The starting design is an antibody Fv, and the model finds no reliable way to seat it on the target, a bacterial stress-response A/B barrel domain-containing protein. Every structure here, and every gain, loss or tie, is computed rather than measured.

Target sequence: MIKHIVMWKLKDEAEGNSKAENAKIIKNSLEDLKEKINEIVHLEVGIDVNKSEQAYDVVLYSTFNSLEDLDSYQKNPDHVKAGYFVKKVASSRVVVDYEV

Starting design: VH: DVQLQESGPSLVKPSQTLSLTCSVTGDAIYYANWSWIRKFPGNRLEYMGYVYLNLFTSYNPSLKSRISITRDTSKNQYYLDLNSVTTEDTATYYCANDRTGYWGQGTLVTVSA VL: DIVLTQSPATLSVTPGNSVSLSCRASQSVSHRLHWYQQKSHESPRLLIKYASKRASGIPSRFRGRGRGTRFRLSINSVETEDFGMYFCQQSYTEIRTFGGGTKLEIK

H: and L: mark heavy- and light-chain residues, numbered sequentially along each chain, and target residues have no prefix. Each design is compared with the parent sequence, the best found up to that point.

## Design 1

H:R99S in CDR-H3 and L:R32Y in CDR-L1 replace arginines whose partners are unknown, since the parent has no settled pose. The design is inferior by the score. Its own placement is also uncertain, so no contact explains the decline.

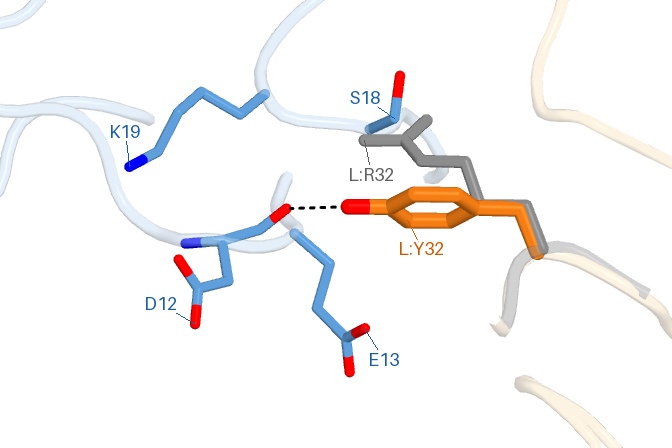
L:R32Y near target D12, E13, S18 and K19, with the old binder laid onto the new pose; the old side chain is gray, the new one orange and the target's residues blue. Each close-up shows one of several predicted models, with close polar atoms joined by dashes; the text goes by what most predictions agree on, which may be fewer bonds.

## Design 2

H:Y52Q and H:L55N make CDR-H2 more polar, while L:K49R conserves a framework charge. None of the old residues has a dependable contact. The calculation disfavors the combination, and the pose remains unresolved.

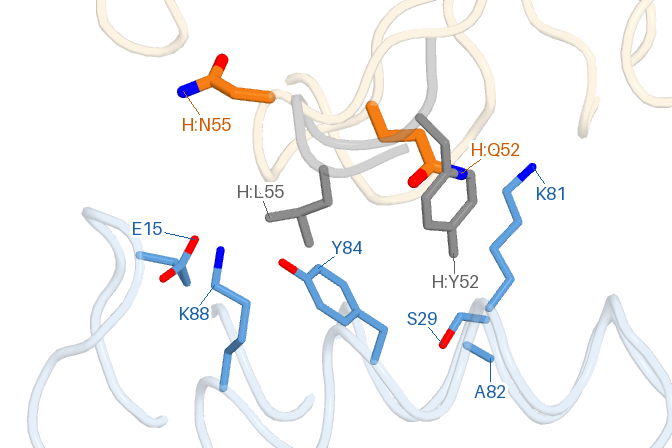
H:Y52Q and H:L55N with target E15, S29, K81, A82, Y84 and K88.

## Design 3

H:Y31W enlarges a CDR-H1 ring and L:Y50V removes one from CDR-L2, again at positions without established partners. The pair is expected to hurt. No trustworthy pose emerges to show why.

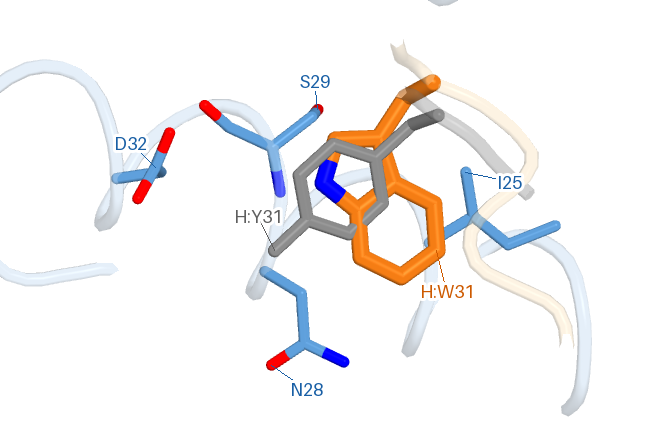
H:Y31W with target I25, N28, S29 and D32.

## Design 4

H:N33Q, H:F56I and H:R99N alter all three heavy-chain CDRs of the still unplaced parent. The calculation favors this design, which becomes the parent sequence.

A defined pose now appears. H:Q33 hydrogen-bonds to K81, H:I56 rests against that lysine, and H:N99 hydrogen-bonds to D32. Amides suit these charged helix residues, and isoleucine suits the hydrocarbon stem of lysine, but the credit cannot be divided among the mutations.

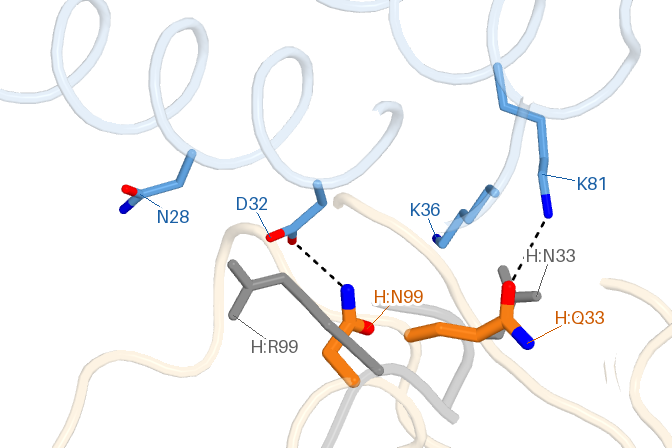
H:R99N and H:N33Q with target N28, D32, K36 and K81.

## Design 5

H:Y30K replaces a tyrosine that hydrogen-bonds to N17 and lies against N17 and I25. L:E94D shortens a CDR-L3 acid paired with K81. The result is superior by the score, and both mutations are kept.

H:K30 retains the N17 hydrogen bond and the I25 contact while adding a salt bridge to E21. H:Y52 now meets A82, and L:D94 still pairs with K81. The added charge pair is a plausible contributor, though it is not tested alone.

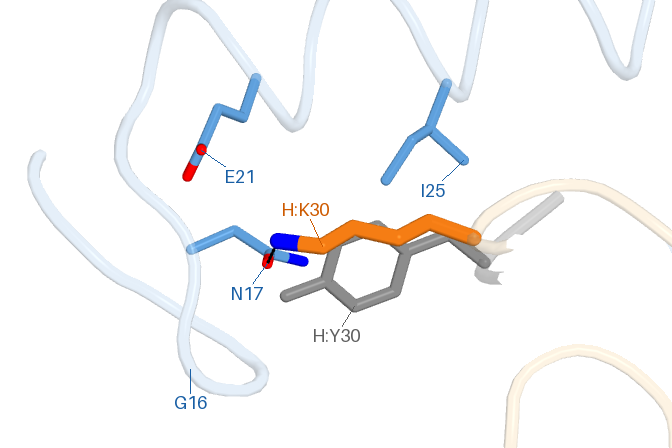
H:Y30K with target G16, N17, E21 and I25.

## Design 6

H:I56V trims a side chain lying against K81 and Y84, H:N99D alters the hydrogen-bond partner of D32, and L:S30F enlarges a residue that only grazes N38. Together they are expected to hurt greatly.

The pose becomes unreliable. Placing an acid beside D32 may cause repulsion, but reduced packing at H:56 or crowding at L:30 could also be responsible.

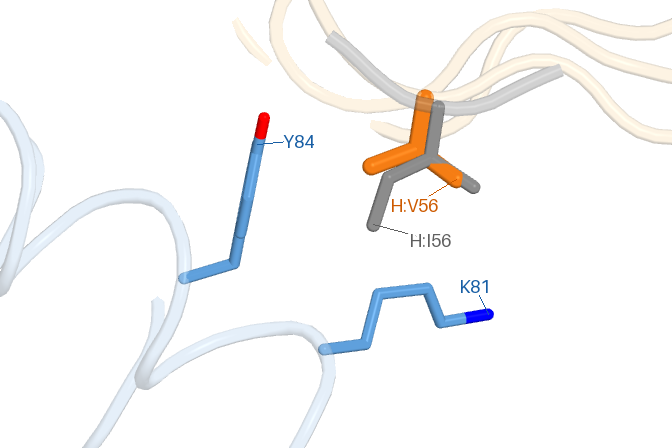
H:I56V with target K81 and Y84.

## Design 7

H:Y31I replaces a ring that rests on I25 and N28. The calculation strongly disfavors it.

H:I31 touches I25 and F85 but leaves N28. H:K30 loses E21 and I25, and H:Y52 loses A82. New contacts from H:Y50 to K81 and L:K53 to E35 do not compensate. A branched side chain probably seats CDR-H1 less well on this helix than the flat tyrosine ring does.

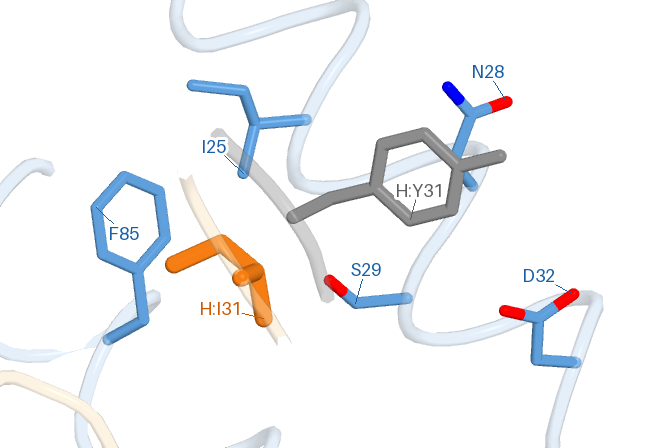
H:Y31I with target I25, N28, S29, D32 and F85.

## Design 8

H:A32G removes a methyl group from a CDR-H1 residue with no persistent target contact. The design is far superior by the score and becomes the parent sequence.

The glycine makes no lasting contact either, but H:Y31 gains packing against K24, H:Y50 against K81 and H:L53 against S29. The effect appears indirect: extra room or backbone freedom may let the heavy-chain loops settle closer to the helices.

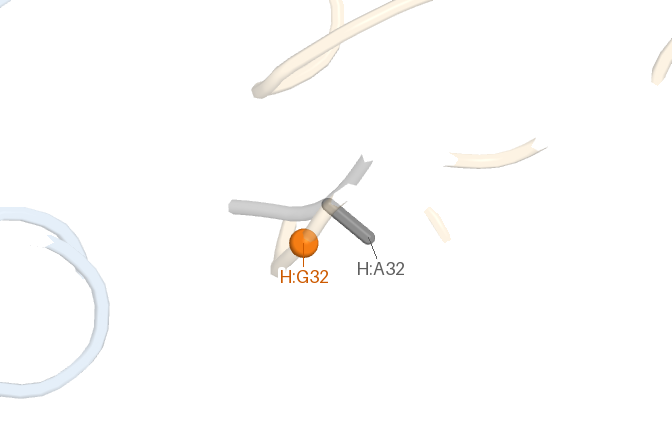
H:A32G, with no target residue close enough to be drawn.

## Design 9

H:N99R restores the original arginine in place of the asparagine hydrogen-bonded to D32. The score is essentially unchanged, and the parent keeps H:N99.

The arginine lies against D32 and forms a salt bridge with it. Its extra desolvation and ordering costs may cancel the charge attraction. The tie also suggests that removing this arginine may not have driven the gain in design 4.

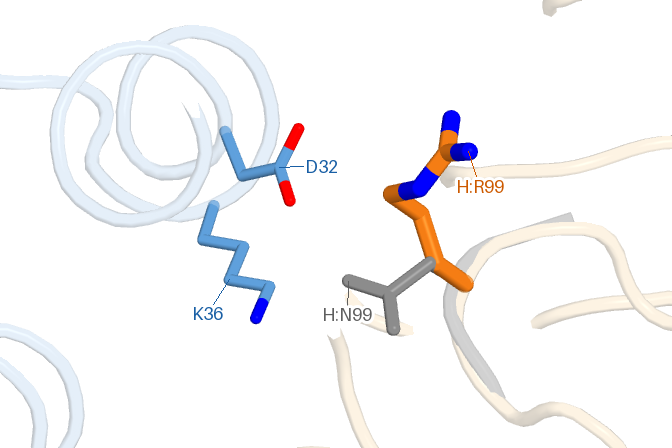
H:N99R with target D32 and K36.

## Design 10

H:A28S, H:T57I and L:A51G change residues in CDR-H1, CDR-H2 and CDR-L2, none in stable contact with the target. They are expected to help, and all three are carried forward.

The new residues make no stable contacts either, and H:K30 loses its packing on I25. The contacts leave this gain unexplained, although altered loop conformations are a possibility.

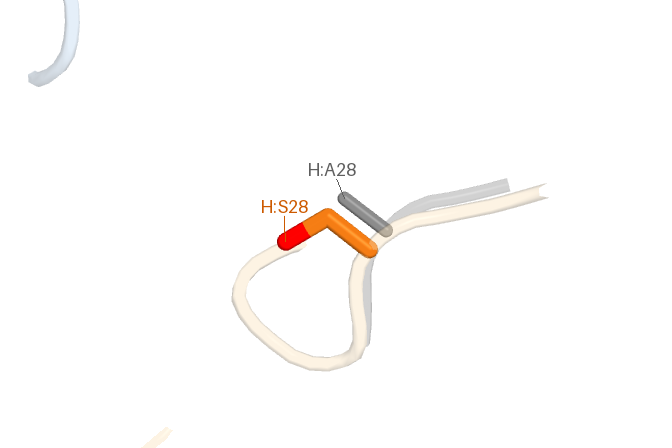
H:A28S, with no target residue within drawing range.

## Design 11

H:Y31F removes the hydroxyl from a tyrosine that hydrogen-bonds to E21 and covers K24, I25 and N28. H:N54A changes a CDR-H2 residue with no regular partner. The pair is favored by the calculation and enters the parent sequence.

H:F31 preserves the ring's packing without the hydrogen bond, H:A54 makes no lasting contact, and H:L55 loses K88. Together with design 7, this suggests that the ring matters more than its hydroxyl, though either mutation could supply the gain.

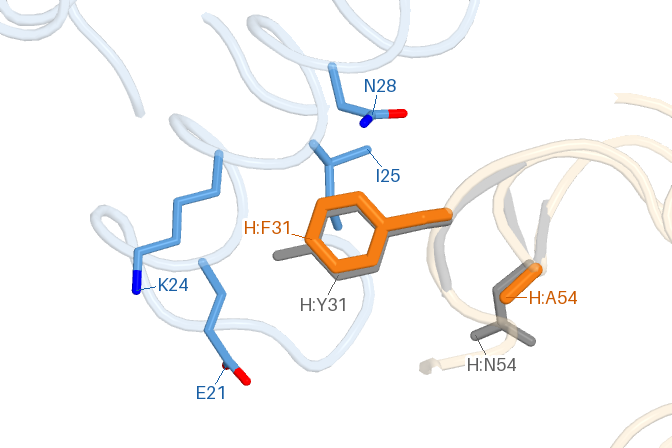
H:Y31F and H:N54A with target E21, K24, I25 and N28.

## Design 12

L:H31Y and L:R32W put larger rings into CDR-L1. The histidine hydrogen-bonds to N38 and the E35 backbone, the arginine hydrogen-bonds to the K36 backbone and pairs with D78, and both lean on K36. The design is far inferior by the score.

L:Y31 lies against N38 and hydrogen-bonds to the backbone of K36 and N38, but L:W32 only brushes K36 and N76. The D78 salt bridge disappears, as do the links from H:N99 to D32, L:S30 to N38 and L:K53 to E35. The rings seem to disrupt a closely fitted polar network.

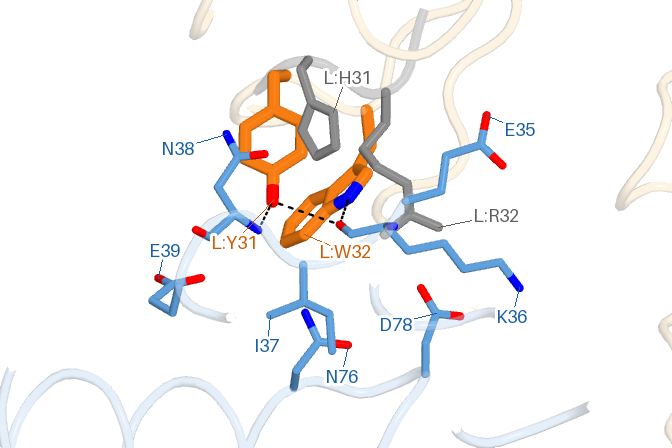
L:H31Y and L:R32W with target E35, K36, N38, N76 and D78.

## Design 13

H:L55Y replaces a leucine nestled against Y84 and F85, and L:H31E replaces the histidine that engages E35, K36 and N38. The calculation disfavors the pair by a wide margin.

No dependable pose remains. Tyrosine may be too large beside the target's rings, or glutamate may be repelled by E35 and unable to donate the histidine's hydrogen bonds.

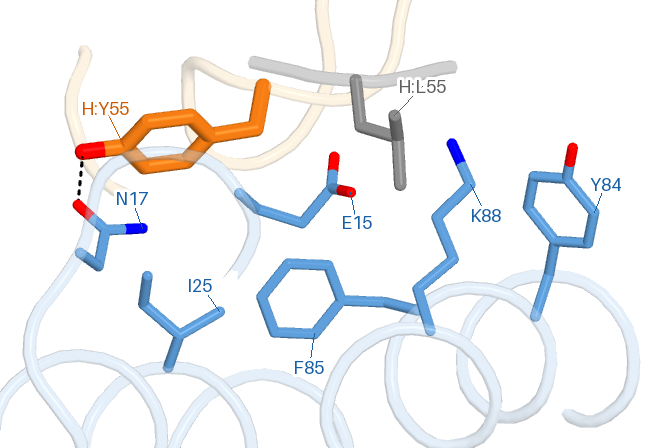
H:L55Y with target E15, N17, I25, Y84, F85 and K88.

## Design 14

L:K49L replaces a framework lysine salt-bridged to E35, and L:Y50L replaces a tyrosine lying across E35 and K36. These mutations are expected to hurt substantially.

The model can no longer place the Fv with confidence. Leucine offers neither a countercharge nor a flat face, so both substitutions may suit this charged patch poorly.

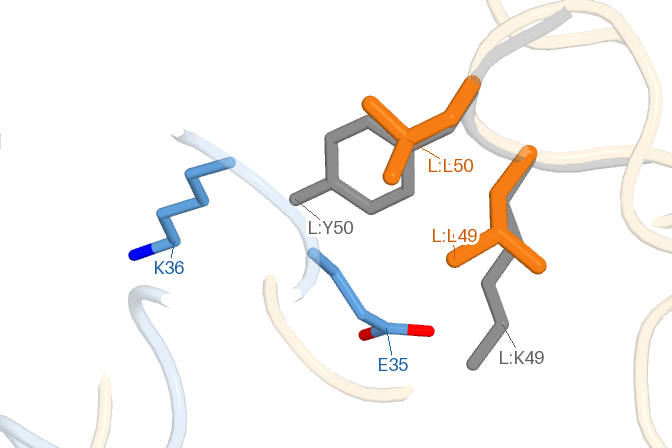
L:Y50L and L:K49L with target E35 and K36, the variant laid onto the earlier design's pose.

## Design 15

L:Y50R changes only the tyrosine covering E35 and K36. By the score, the design is greatly inferior.

L:R50 contacts E35 and forms a salt bridge with it, but leaves K36. Meanwhile L:K49 and L:K53 lose their salt bridges to E35, and L:H31 loses its hydrogen bond to that residue's backbone. The arginine probably competes for an acid that is already well paired, while giving up the ring's packing.

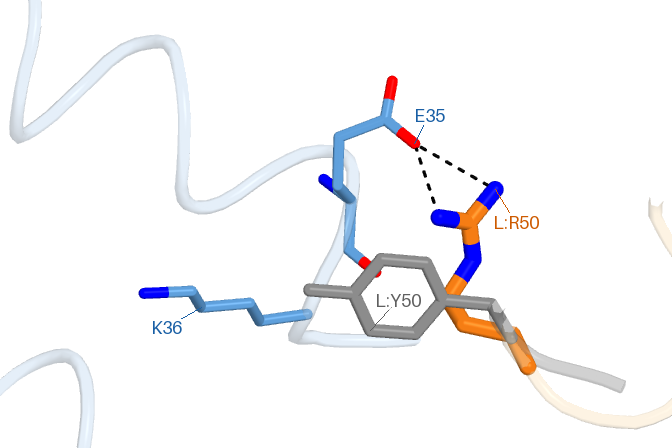
L:Y50R with target E35 and K36.

## Design 16

H:Y50R replaces a tyrosine that lies against and hydrogen-bonds to K81. H:L53I reshapes the leucine touching I25, S29 and F85, and L:Y50V removes the ring over E35 and K36. The calculation strongly disfavors the set.

The pose is again uncertain. Repulsion from K81, a poorer fit at H:53 and lost light-chain packing are all possible causes that this design cannot separate.

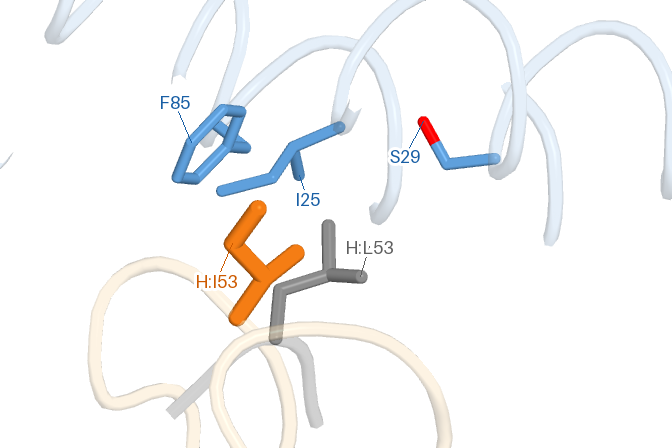
H:L53I with target I25, S29 and F85, the variant laid onto the earlier design's pose.

## The resulting design

Design 11 is the best overall, far superior to the start by the score and with a confidently predicted interface. It carries H:A28S, H:Y30K, H:Y31F, H:A32G, H:N33Q, H:N54A, H:F56I, H:T57I, H:R99N, L:A51G and L:E94D.

Final sequence: VH: DVQLQESGPSLVKPSQTLSLTCSVTGDSIKFGQWSWIRKFPGNRLEYMGYVYLALIISYNPSLKSRISITRDTSKNQYYLDLNSVTTEDTATYYCANDNTGYWGQGTLVTVSA VL: DIVLTQSPATLSVTPGNSVSLSCRASQSVSHRLHWYQQKSHESPRLLIKYGSKRASGIPSRFRGRGRGTRFRLSINSVETEDFGMYFCQQSYTDIRTFGGGTKLEIK

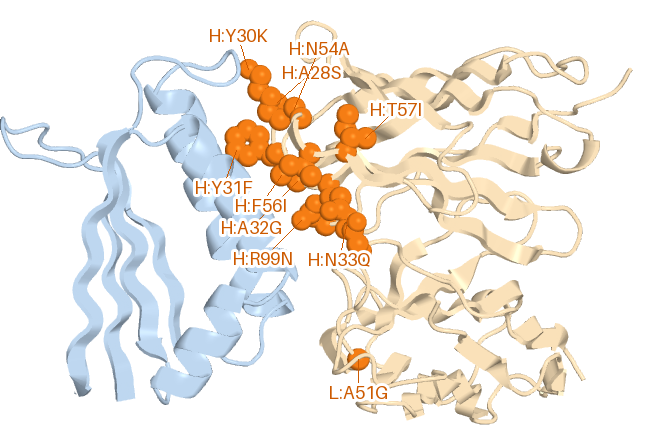
The whole final complex, with the target pale blue, the binder pale orange and side chains that differ from the start as orange spheres.

## What the target wants

The predictions favor a heavy chain that covers the helices with nonpolar side chains: a phenyl ring at H:31 over K24, I25 and N28, leucines at H:53 and H:55 around I25, Y84 and F85, and isoleucine at H:56 against K81 and Y84. Glycine at H:32 appears to help these loops fit. Polar partners surround this patch, with H:K30 serving N17 and E21, and either asparagine or arginine at H:99 serving D32. K81 is held by H:Q33, H:Y50, H:Y52 and the acid L:D94.

On the light chain, the predictions favor lysines at L:49 and L:53 for E35, tyrosine at L:50 over E35 and K36, and the polar run of L:S30, L:H31 and L:R32 for the E35 and K36 backbone, N38 and D78.

The clearest changes to avoid are isoleucine at H:31 and arginine at L:50, each strongly disfavored on its own. Larger rings in CDR-L1, like charges beside D32, E35 or K81, and small aliphatic residues at L:50 also look unfavorable, although that evidence comes only from combined mutations.